Design review of a nanobody against a bAvd-like domain-containing protein

The site on this bAvd-like domain-containing protein posed a problem of mixed chemistry. Its largely helical surface set aliphatic and aromatic side chains among charged ones, so a binder had to cover the greasy patches while leaving nearby polar groups either paired or open to water.

The target sequence was: MENEIPLFGHWYEFVKWLLDKTEKFPRKARFTFSNRIDNLVLDIMEWIVDARYSKKKKESLRRIDLGISRLRIHLRLCHDKRYLDNKGYEFASKQIIEAGKMVGGWRKQQGW

The starting binder, a nanobody of 121 residues, was: QVQLVESGGGLVQAGGSLRLSCAASGYTSGISAYGWFRQAPGKEREGVAAMFLSPGLTLYADSVKGRFTISRDKGKNTVYLQMDSLKPEDTATYYCAAYMFIGPGEQEVQWGQGTQVTVSS

Modelled complex:
């Protein structure tokens, strides 16, 4: 729980910020990047909750790690397509790295 | 800026109950979540229960689920941990924590001094 509370709070605040950004993407990007990113970050938030309540903690933490890696790719493409500016991309990248560190700490507590 | 004071610890027989209190003072309007933690001698501190004030989510460690209940009296800025069906394994110092989620990448945490709970067999 020492890693769970900060991770949930961090991701919750990040999701609020990111959904505001993807909402403003050009219309042509909504069915590809916005929709995909929105679903992925919401799934990650649900997996953080699942890891807390489930005996399948290892599987949930693995899903979070994979989801973060996929999100990095989508955000890089959004940046390359100019849907995110340099400041937005750098900020999002930092938040993902911080989340990854918290997941890593959680896995260590579990002996993984 | 936030101060937390735990109370309600003590000695109790196995199967018994205790209610811990965590009174928050100072800049309490900035608190986003509360947590209860415990640490037994020679062990790492572990999370027991948490309450997020928005969206109103509560979390429990598997070892205490169904036995412990976190609740809040917002009029008194006090968070409680009701501990029922206590076991000797619940013996530990219990700590309250308050979390301020200011924004992405901005978090602060304050800890209380702890209150001892001892469960005899």
């Amino acid at each position: 729980m020492e890693n769970e509370i900060p991770l949930f709070g961090h991701w919750y605040e990040f999701v609020k910020w990111l959904l505001d950004k993807t909402e403003k993407f050009p219309r042509k990007a909504r069915f590809t990047f916005s929709n995909r990113i929105d679903n992925l970050v919401l799934d990650i938030m649900e997996w953080i909750v699942d890891a807390r309540y489930s005996k399948k903690k290892k599987e949930s933490l693995r899903r979070i790690d994979l989801g973060i890696s996929r999100l990095r790719i989508h955000l890089r493409l959004c940046h390359d397509k100019r849907y995110l500016d340099n400041k937005g991309y750098e900020f999002a990248s930092k938040q993902i790295i911080e989340a990854g560190k918290m997941v890593g700490g959680w896995r260590k507590q579990q002996g993984w | 800026q936030v101060q937390l004071v735990e109370s309600g610890g003590g000695l109790v027989q196995a199967g018994g109950s205790l209610r811990l209190s965590c009174a928050a003072s100072g800049y309490t309007s900035g608190i986003s979540a509360y947590g209860w933690f415990r640490q037994a001698p020679g062990k790492e501190r572990e999370g027991v229960a948490a309450m997020f004030l928005s969206p109103g989510l509560t979390l429990y460690a598997d070892s205490v689920k169904g036995r412990f209940t976190i609740s809040r009296d917002k009029g008194k800025n006090t968070v409680y941990l009701q501990m029922d069906s206590l076991k000797p394994e619940d013996t530990a110092t219990y700590y309250c924590a308050a979390y301020m989620f200011i924004g992405p990448g901005e978090q602060e945490v304050q800890w209380g001094q702890g209150t001892q709970v001892t469960v005899s067999s």

All structures and effects described here came from computational prediction, and none was measured. Residues are numbered sequentially along each chain, not by an antibody scheme. Each candidate carried mutations to the working design, meaning the best binder so far.

The first candidate had serine in place of Thr58 in CDR2 and tyrosine in place of Phe101 in CDR3. The backbone of Thr58 had hydrogen-bonded to target Tyr53, and Phe101 had rested on target Ile5 and Gly9. Applied to the starting design, the pair was predicted to disfavor binding and was dropped. No reliable placement on the target emerged, and neither mutation could be blamed alone.

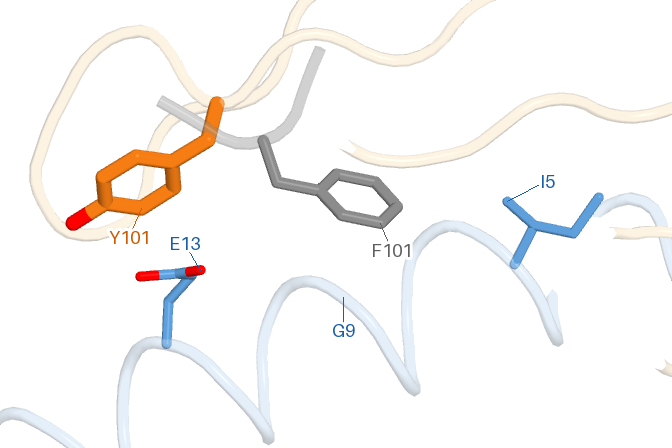
Tyrosine in place of Phe101 near target Ile5, Gly9 and Glu13, with the old side chain gray, the new one orange and target residues blue. Each close-up shows one of several predicted models, with close polar atoms joined by dashes; some don't hold up in repeat predictions, and the text doesn't count them.

Next came isoleucine in place of Pro104 and tyrosine in place of Gln107, both in CDR3. Pro104 had touched target Glu13, Phe14, Trp17, Phe91 and Gln95, while Gln107 had lain against target Pro6 and hydrogen-bonded to its backbone. The modelled interaction was essentially undisturbed, and the starting design stayed. Ile104 kept the same neighbors, while Tyr107 kept the packing without the hydrogen bond. A new contact between binder Phe101 and target Pro6 may have offset that loss.

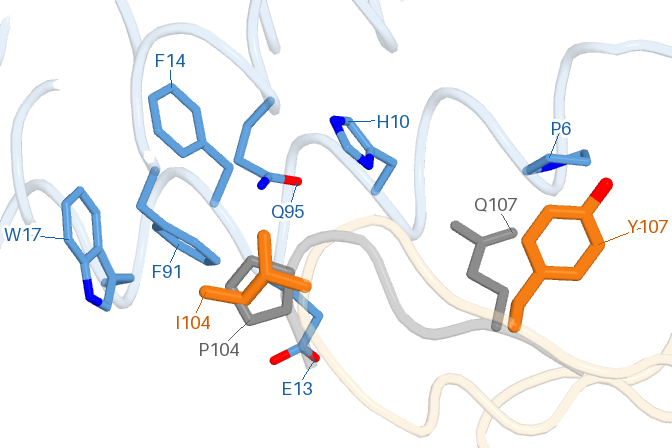
Isoleucine in place of Pro104 and tyrosine in place of Gln107, with target residues including Pro6, Trp17 and Phe91.

Phenylalanine in place of Ser32 in CDR1 was paired with arginine in place of Pro104. Ser32 had made no steady contact, while Pro104 had occupied the patch around target Trp17 and Phe91. With these mutations, predicted affinity increased greatly, and the candidate became the working design. Phe32 covered target Ile5 and Gly9, and binder Ala50 reached target Met1. Arg104, however, sat near the like charge of target Lys94, binder Gly105 lost its backbone hydrogen bond to target Gln95, and binder Phe37 left target Ile5. A helical glycine leaves room for a flat ring, so the new packing may have outweighed those costs, although neither mutation was tested alone.

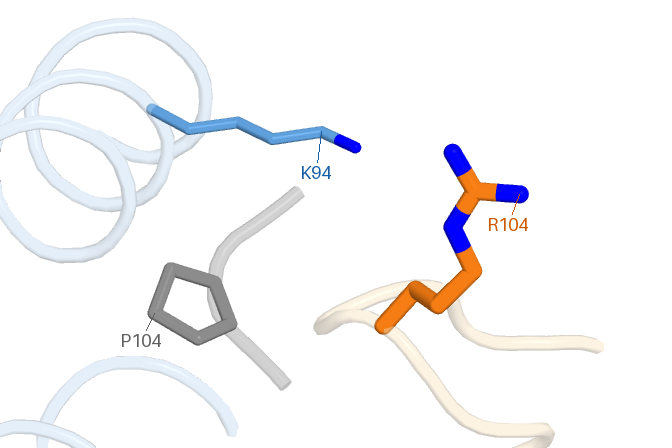
Arginine in place of Pro104 near target Lys94, with the old binder laid onto the new pose.

In CDR2, glutamine in place of Phe52 came with tyrosine in place of Leu59. Phe52 had pressed against target Ile5 and Phe8, and Leu59 against target Arg52 and Tyr53. The working design was predicted to remain by far the better binder. The candidate had no dependable bound structure. Lost hydrophobic cover at 52 or added bulk at 59 could each have contributed.

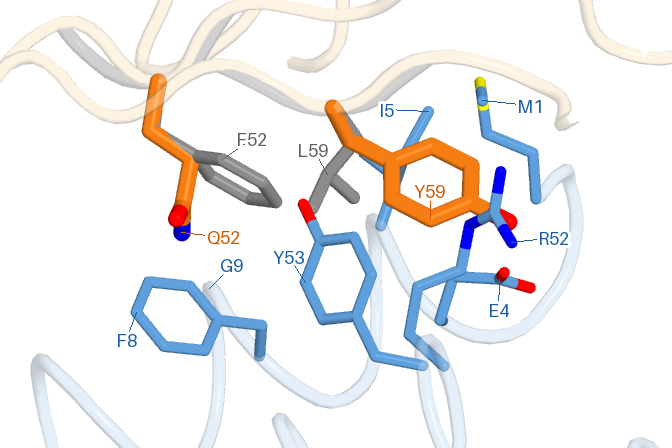
Glutamine in place of Phe52 and tyrosine in place of Leu59, overlaid on the earlier pose near target Ile5, Phe8, Arg52 and Tyr53.

Another candidate combined valine in place of Pro55 in CDR2 with tyrosine in place of Phe101. In the working design, Pro55 touched target Phe8 and Tyr12, and Phe101 now touched target Gly9 and Glu13. The combination was computed to be binding-neutral and was not kept. Both residues preserved those contacts, Tyr101 added a hydrogen bond to the backbone of target Gly9, and binder Glu106 formed a salt bridge with target Lys94. Compact valine apparently stood in for proline, while the new polar contacts brought no evident net benefit.

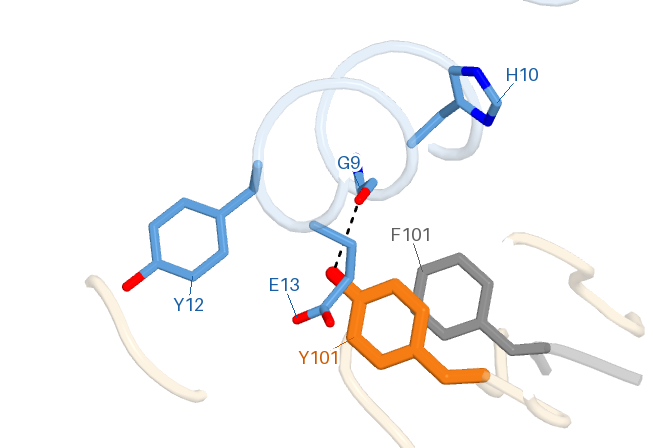
Tyrosine in place of Phe101 beside target Gly9, His10, Tyr12 and Glu13.

Glycine in place of Leu59 removed the side chain that had leaned on target Arg52 and Tyr53. Due to this mutation, the predicted interaction was severely undermined, and leucine stayed. The binder could not be placed with confidence. Glycine offers almost no packing surface and loosens the backbone, either of which might have unsettled CDR2.

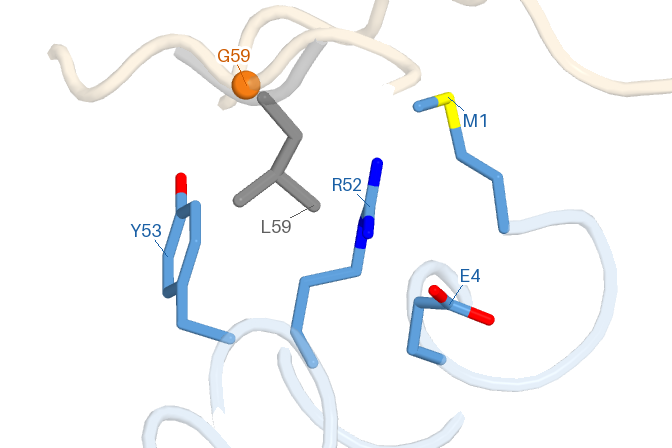
Glycine in place of Leu59, overlaid on the earlier pose near target Met1, Glu4, Arg52 and Tyr53.

Tyrosine in place of Phe101 was then tried alone, adding a hydroxyl to the ring over target Gly9 and Glu13. Affinity was expected to stay about level, and the working design was unchanged. Tyr101 held both contacts and again bonded to the backbone of target Gly9. That bond probably only repaid the cost of taking both polar groups out of water.

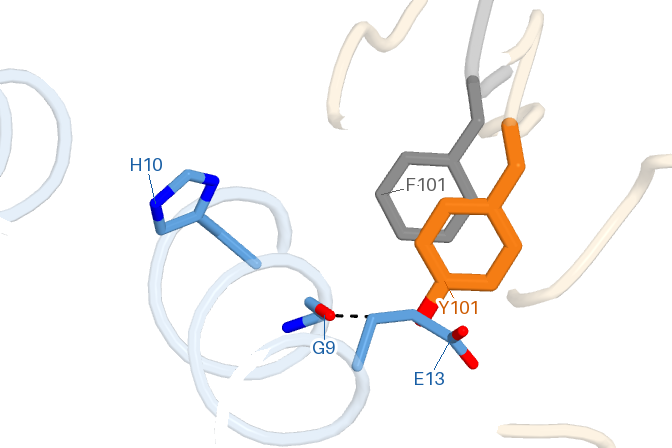
Tyrosine in place of Phe101 beside target Gly9, His10 and Glu13.

Proline in place of Ala50 altered a small CDR2 residue tucked against target Met1 and Ile5. In the prediction, the working design bound far better than this candidate and was retained. No trustworthy complex emerged. Proline lacks an amide hydrogen and restricts the backbone, so it may have distorted the strand leading into the loop.

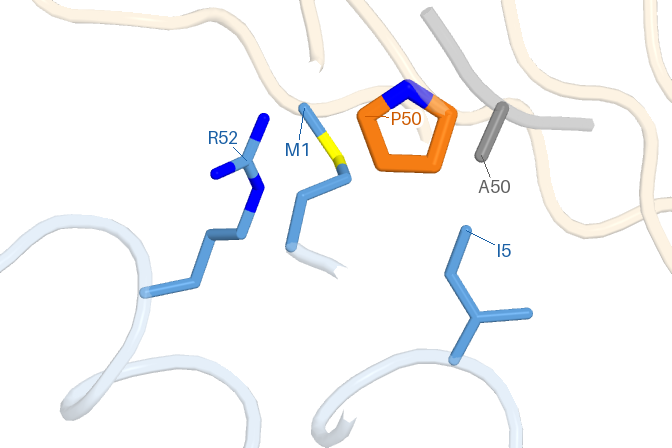
Proline in place of Ala50 near target Met1, Ile5 and Arg52.

Isoleucine in place of Leu59 was combined with tyrosine in place of Phe101. The leucine had contacted target Arg52 and Tyr53, and the phenylalanine target Gly9 and Glu13. Applied to the working design, the pair was modelled as binding-neutral and was set aside. Ile59 met target Met1, Glu4 and Arg52, and Tyr101 behaved as before. Since the tyrosine alone had been neutral, position 59 seemed to accept another aliphatic side chain of the same size.

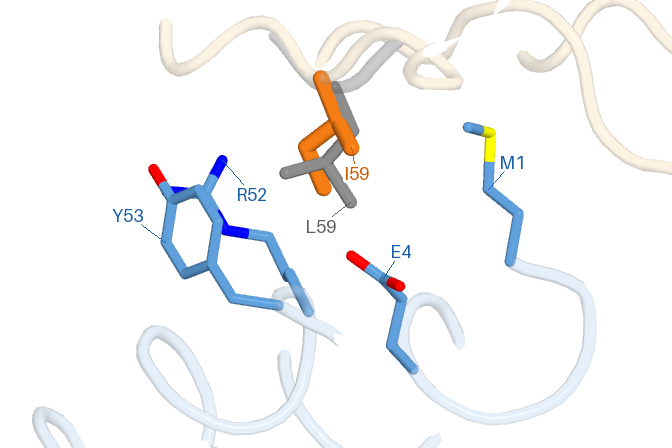
Isoleucine in place of Leu59 among target Met1, Glu4, Arg52 and Tyr53.

Leucine in place of Pro55 put a longer side chain where the proline had met target Phe8 and Tyr12. The mutation weakened the computed interaction and was not adopted. Leu55 touched the same two rings, and binder Phe37 even gained contacts with target Met1 and Ile5, so the contacts did not explain the decline. The loop may have preferred a shorter, more constrained residue.

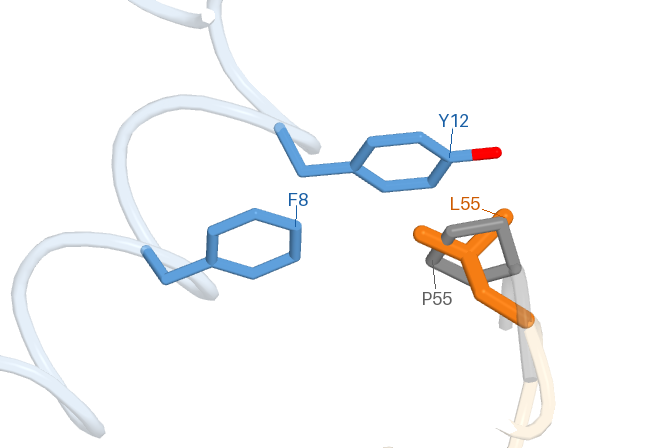
Leucine in place of Pro55 beside target Phe8 and Tyr12.

The next candidate carried arginine in place of Gly30 in CDR1, tyrosine in place of Phe101 and proline in place of Arg104. Gly30 had lacked a steady partner, Phe101 had covered target Gly9 and Glu13, and Arg104 had sat near target Lys94. With all three, predicted affinity increased, and this became the working design. Arg30 found no steady contact, Tyr101 bonded to the backbone of target Gly9, and Pro104 only grazed target Phe91 and Gln95. Contact with target Met1 passed from binder Ala50 to binder Phe37. Relief of charge repulsion was a plausible contributor, but the gain could not be assigned to one mutation.

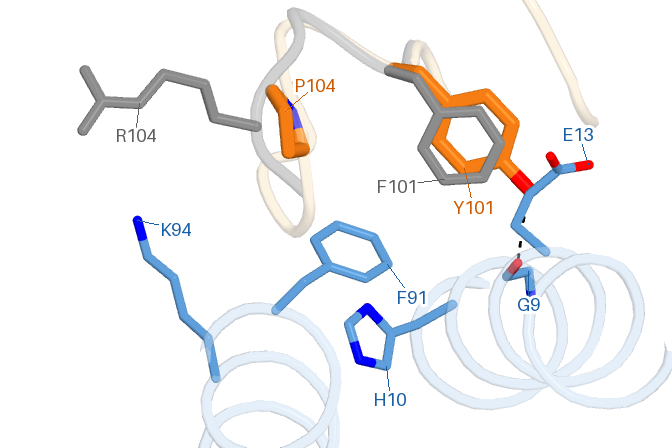
Tyrosine in place of Phe101 and proline in place of Arg104, with target Gly9, His10, Glu13, Phe91 and Lys94.

Tyrosine in place of Ala50 introduced a large ring where a methyl group had touched target Ile5. The working design was expected to outperform this candidate by a wide margin, so alanine stayed. No convincing bound arrangement was found. Crowding was the likely cause, which together with the proline result suggested a need for a small residue with an ordinary backbone.

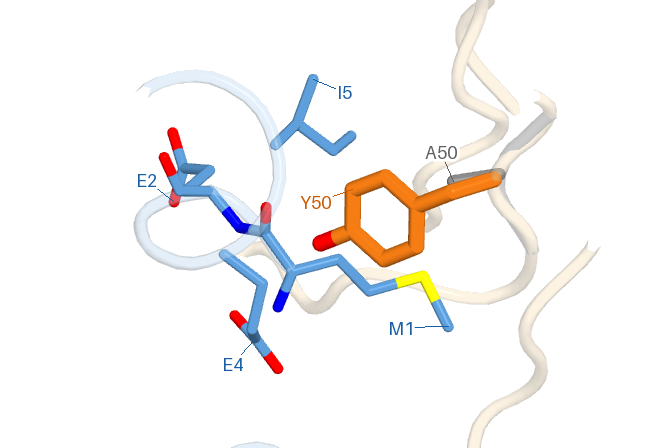
Tyrosine in place of Ala50, overlaid on the earlier pose near target Met1, Glu2, Glu4 and Ile5.

Methionine in place of Pro55 returned to the contact with target Phe8 and Tyr12. This mutation disfavored binding in the prediction and was discarded. Met55 still touched both rings, leaving no lost contact to account for the result. As with leucine, a longer and more mobile side chain seemed less suitable than proline or valine.

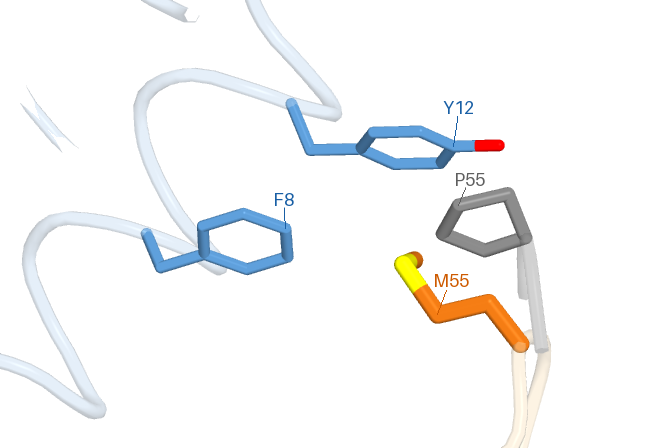
Methionine in place of Pro55 beside target Phe8 and Tyr12.

A further candidate had phenylalanine in place of Gly35 in CDR1, tryptophan in place of Phe52 and glutamate in place of Gln107. Gly35 had brushed target Ile5, Phe52 had covered target Ile5 and Phe8, and Gln107 had bonded to the backbone of target Pro6. Together they badly undermined the modelled interaction, and none was kept. The binder's position was too uncertain to read contacts. Two enlarged residues may have crowded target Ile5, and charged glutamate cannot donate glutamine's hydrogen bond, but these effects were not separated.

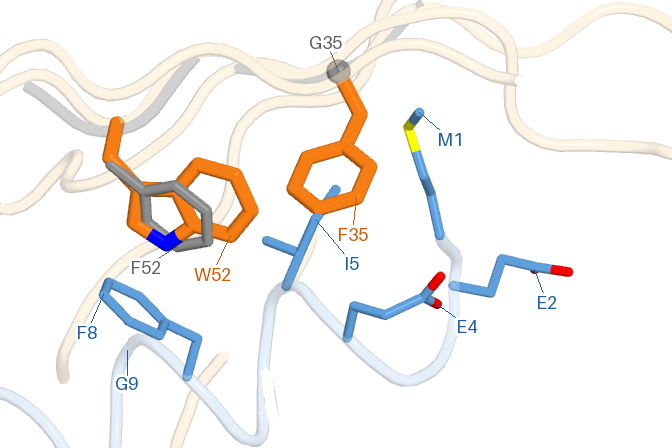
Phenylalanine in place of Gly35 and tryptophan in place of Phe52, overlaid on the earlier pose near target Ile5, Phe8 and Gly9.

Histidine in place of Tyr101 exchanged the ring that had lain on target Gly9 and Glu13 and bonded to that glycine's backbone. Affinity was predicted to increase, and the mutation entered the working design. His101 touched only target Glu13. Elsewhere, binder Ala50 regained target Met1, while target Tyr53 gained packing from binder Leu59 and a hydrogen bond from the backbone of binder Tyr60. The smaller polar ring may have suited its acidic neighbor and let the whole binder settle more closely.

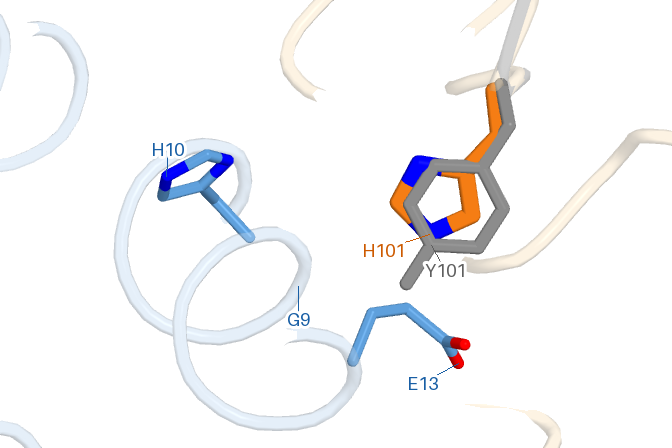
Histidine in place of Tyr101 beside target Gly9, His10 and Glu13.

Phenylalanine in place of Leu57 enlarged a CDR2 side chain resting on target Phe8. The working design remained the better predicted binder. Phe57 reached target Val49 as well as Phe8, but binder Leu59 lost target Met1, and binder Tyr60 lost its bond to target Tyr53. The extra bulk probably bought a local contact by displacing the adjoining strand.

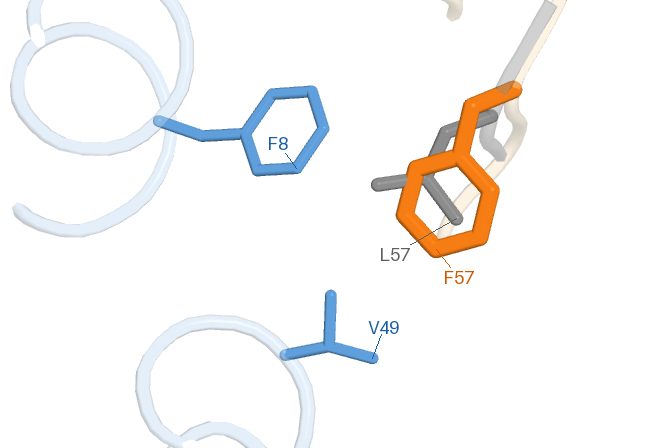
Phenylalanine in place of Leu57 beside target Phe8 and Val49.

Tyrosine in place of Phe52 added a hydroxyl to the ring against target Ile5 and Phe8. Applied to the working design, it was predicted to disfavor binding strongly and was rejected. Tyr52 kept the packing and hydrogen-bonded to the backbone of target Glu4 and Ile5, and binder Trp111 reached target Glu2. However, binder Leu59 shifted from target Tyr53 to Arg52, binder Phe37 lost target Met1, and binder Tyr60 lost its backbone bond to target Arg52. Fitting a hydroxyl into this hydrophobic spot apparently cost more than its bonds returned.

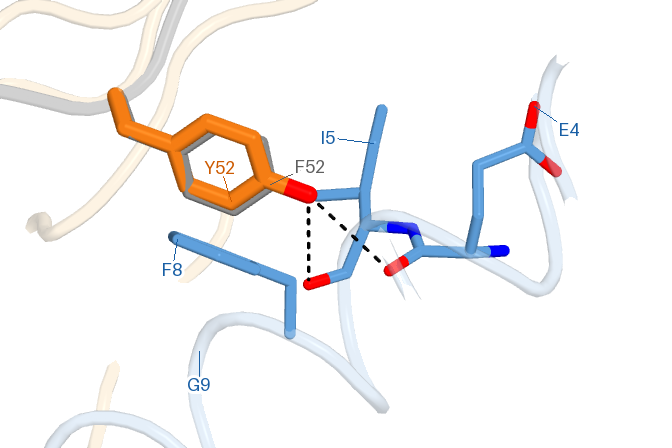
Tyrosine in place of Phe52 among target Glu4, Ile5, Phe8 and Gly9.

The best design overall carried arginine in place of Gly30, phenylalanine in place of Ser32 and histidine in place of Phe101, with Pro104 restored. It was predicted to bind far better than the start, although its modelled interface was only moderately confident.

Its sequence was: QVQLVESGGGLVQAGGSLRLSCAASGYTSRIFAYGWFRQAPGKEREGVAAMFLSPGLTLYADSVKGRFTISRDKGKNTVYLQMDSLKPEDTATYYCAAYMHIGPGEQEVQWGQGTQVTVSS

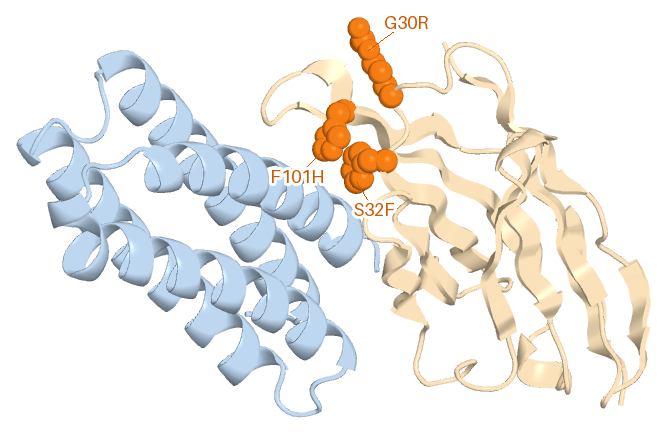
The whole final complex, with the target pale blue, the binder pale orange and side chains that differ from the start as orange spheres.

The predictions favored a binder that enclosed target Ile5, Pro6, Phe8 and Gly9 with closely fitted, mostly hydrophobic side chains. Binder Phe32, Ala50, Phe52, Leu57 and Tyr99 supplied that cover. Among the residues tried, the preferences were for small alanine at 50, phenylalanine at 52, compact proline or valine at 55, leucine at 57 and leucine or isoleucine at 59. Phe32 and Arg30 each arrived with a gain, but neither was isolated, and only Phe32 steadily touched the target.

Around that center, the predictions favored histidine at 101 beside target Glu13, and the best design had uncharged proline at 104. It also held polar links from binder Arg45 to target Glu2, from the binder's Tyr60 backbone to target Arg52 and Tyr53, from its Gly105 backbone to target Gln95, and from its Gln107 to the backbone of target Pro6. The changes to avoid were proline or bulk at 50, a hydroxyl at 52, long side chains at 55, phenylalanine at 57 and glycine at 59. An added contact or hydrogen bond was a poor guide to predicted binding unless the rest of the interface was weighed with it.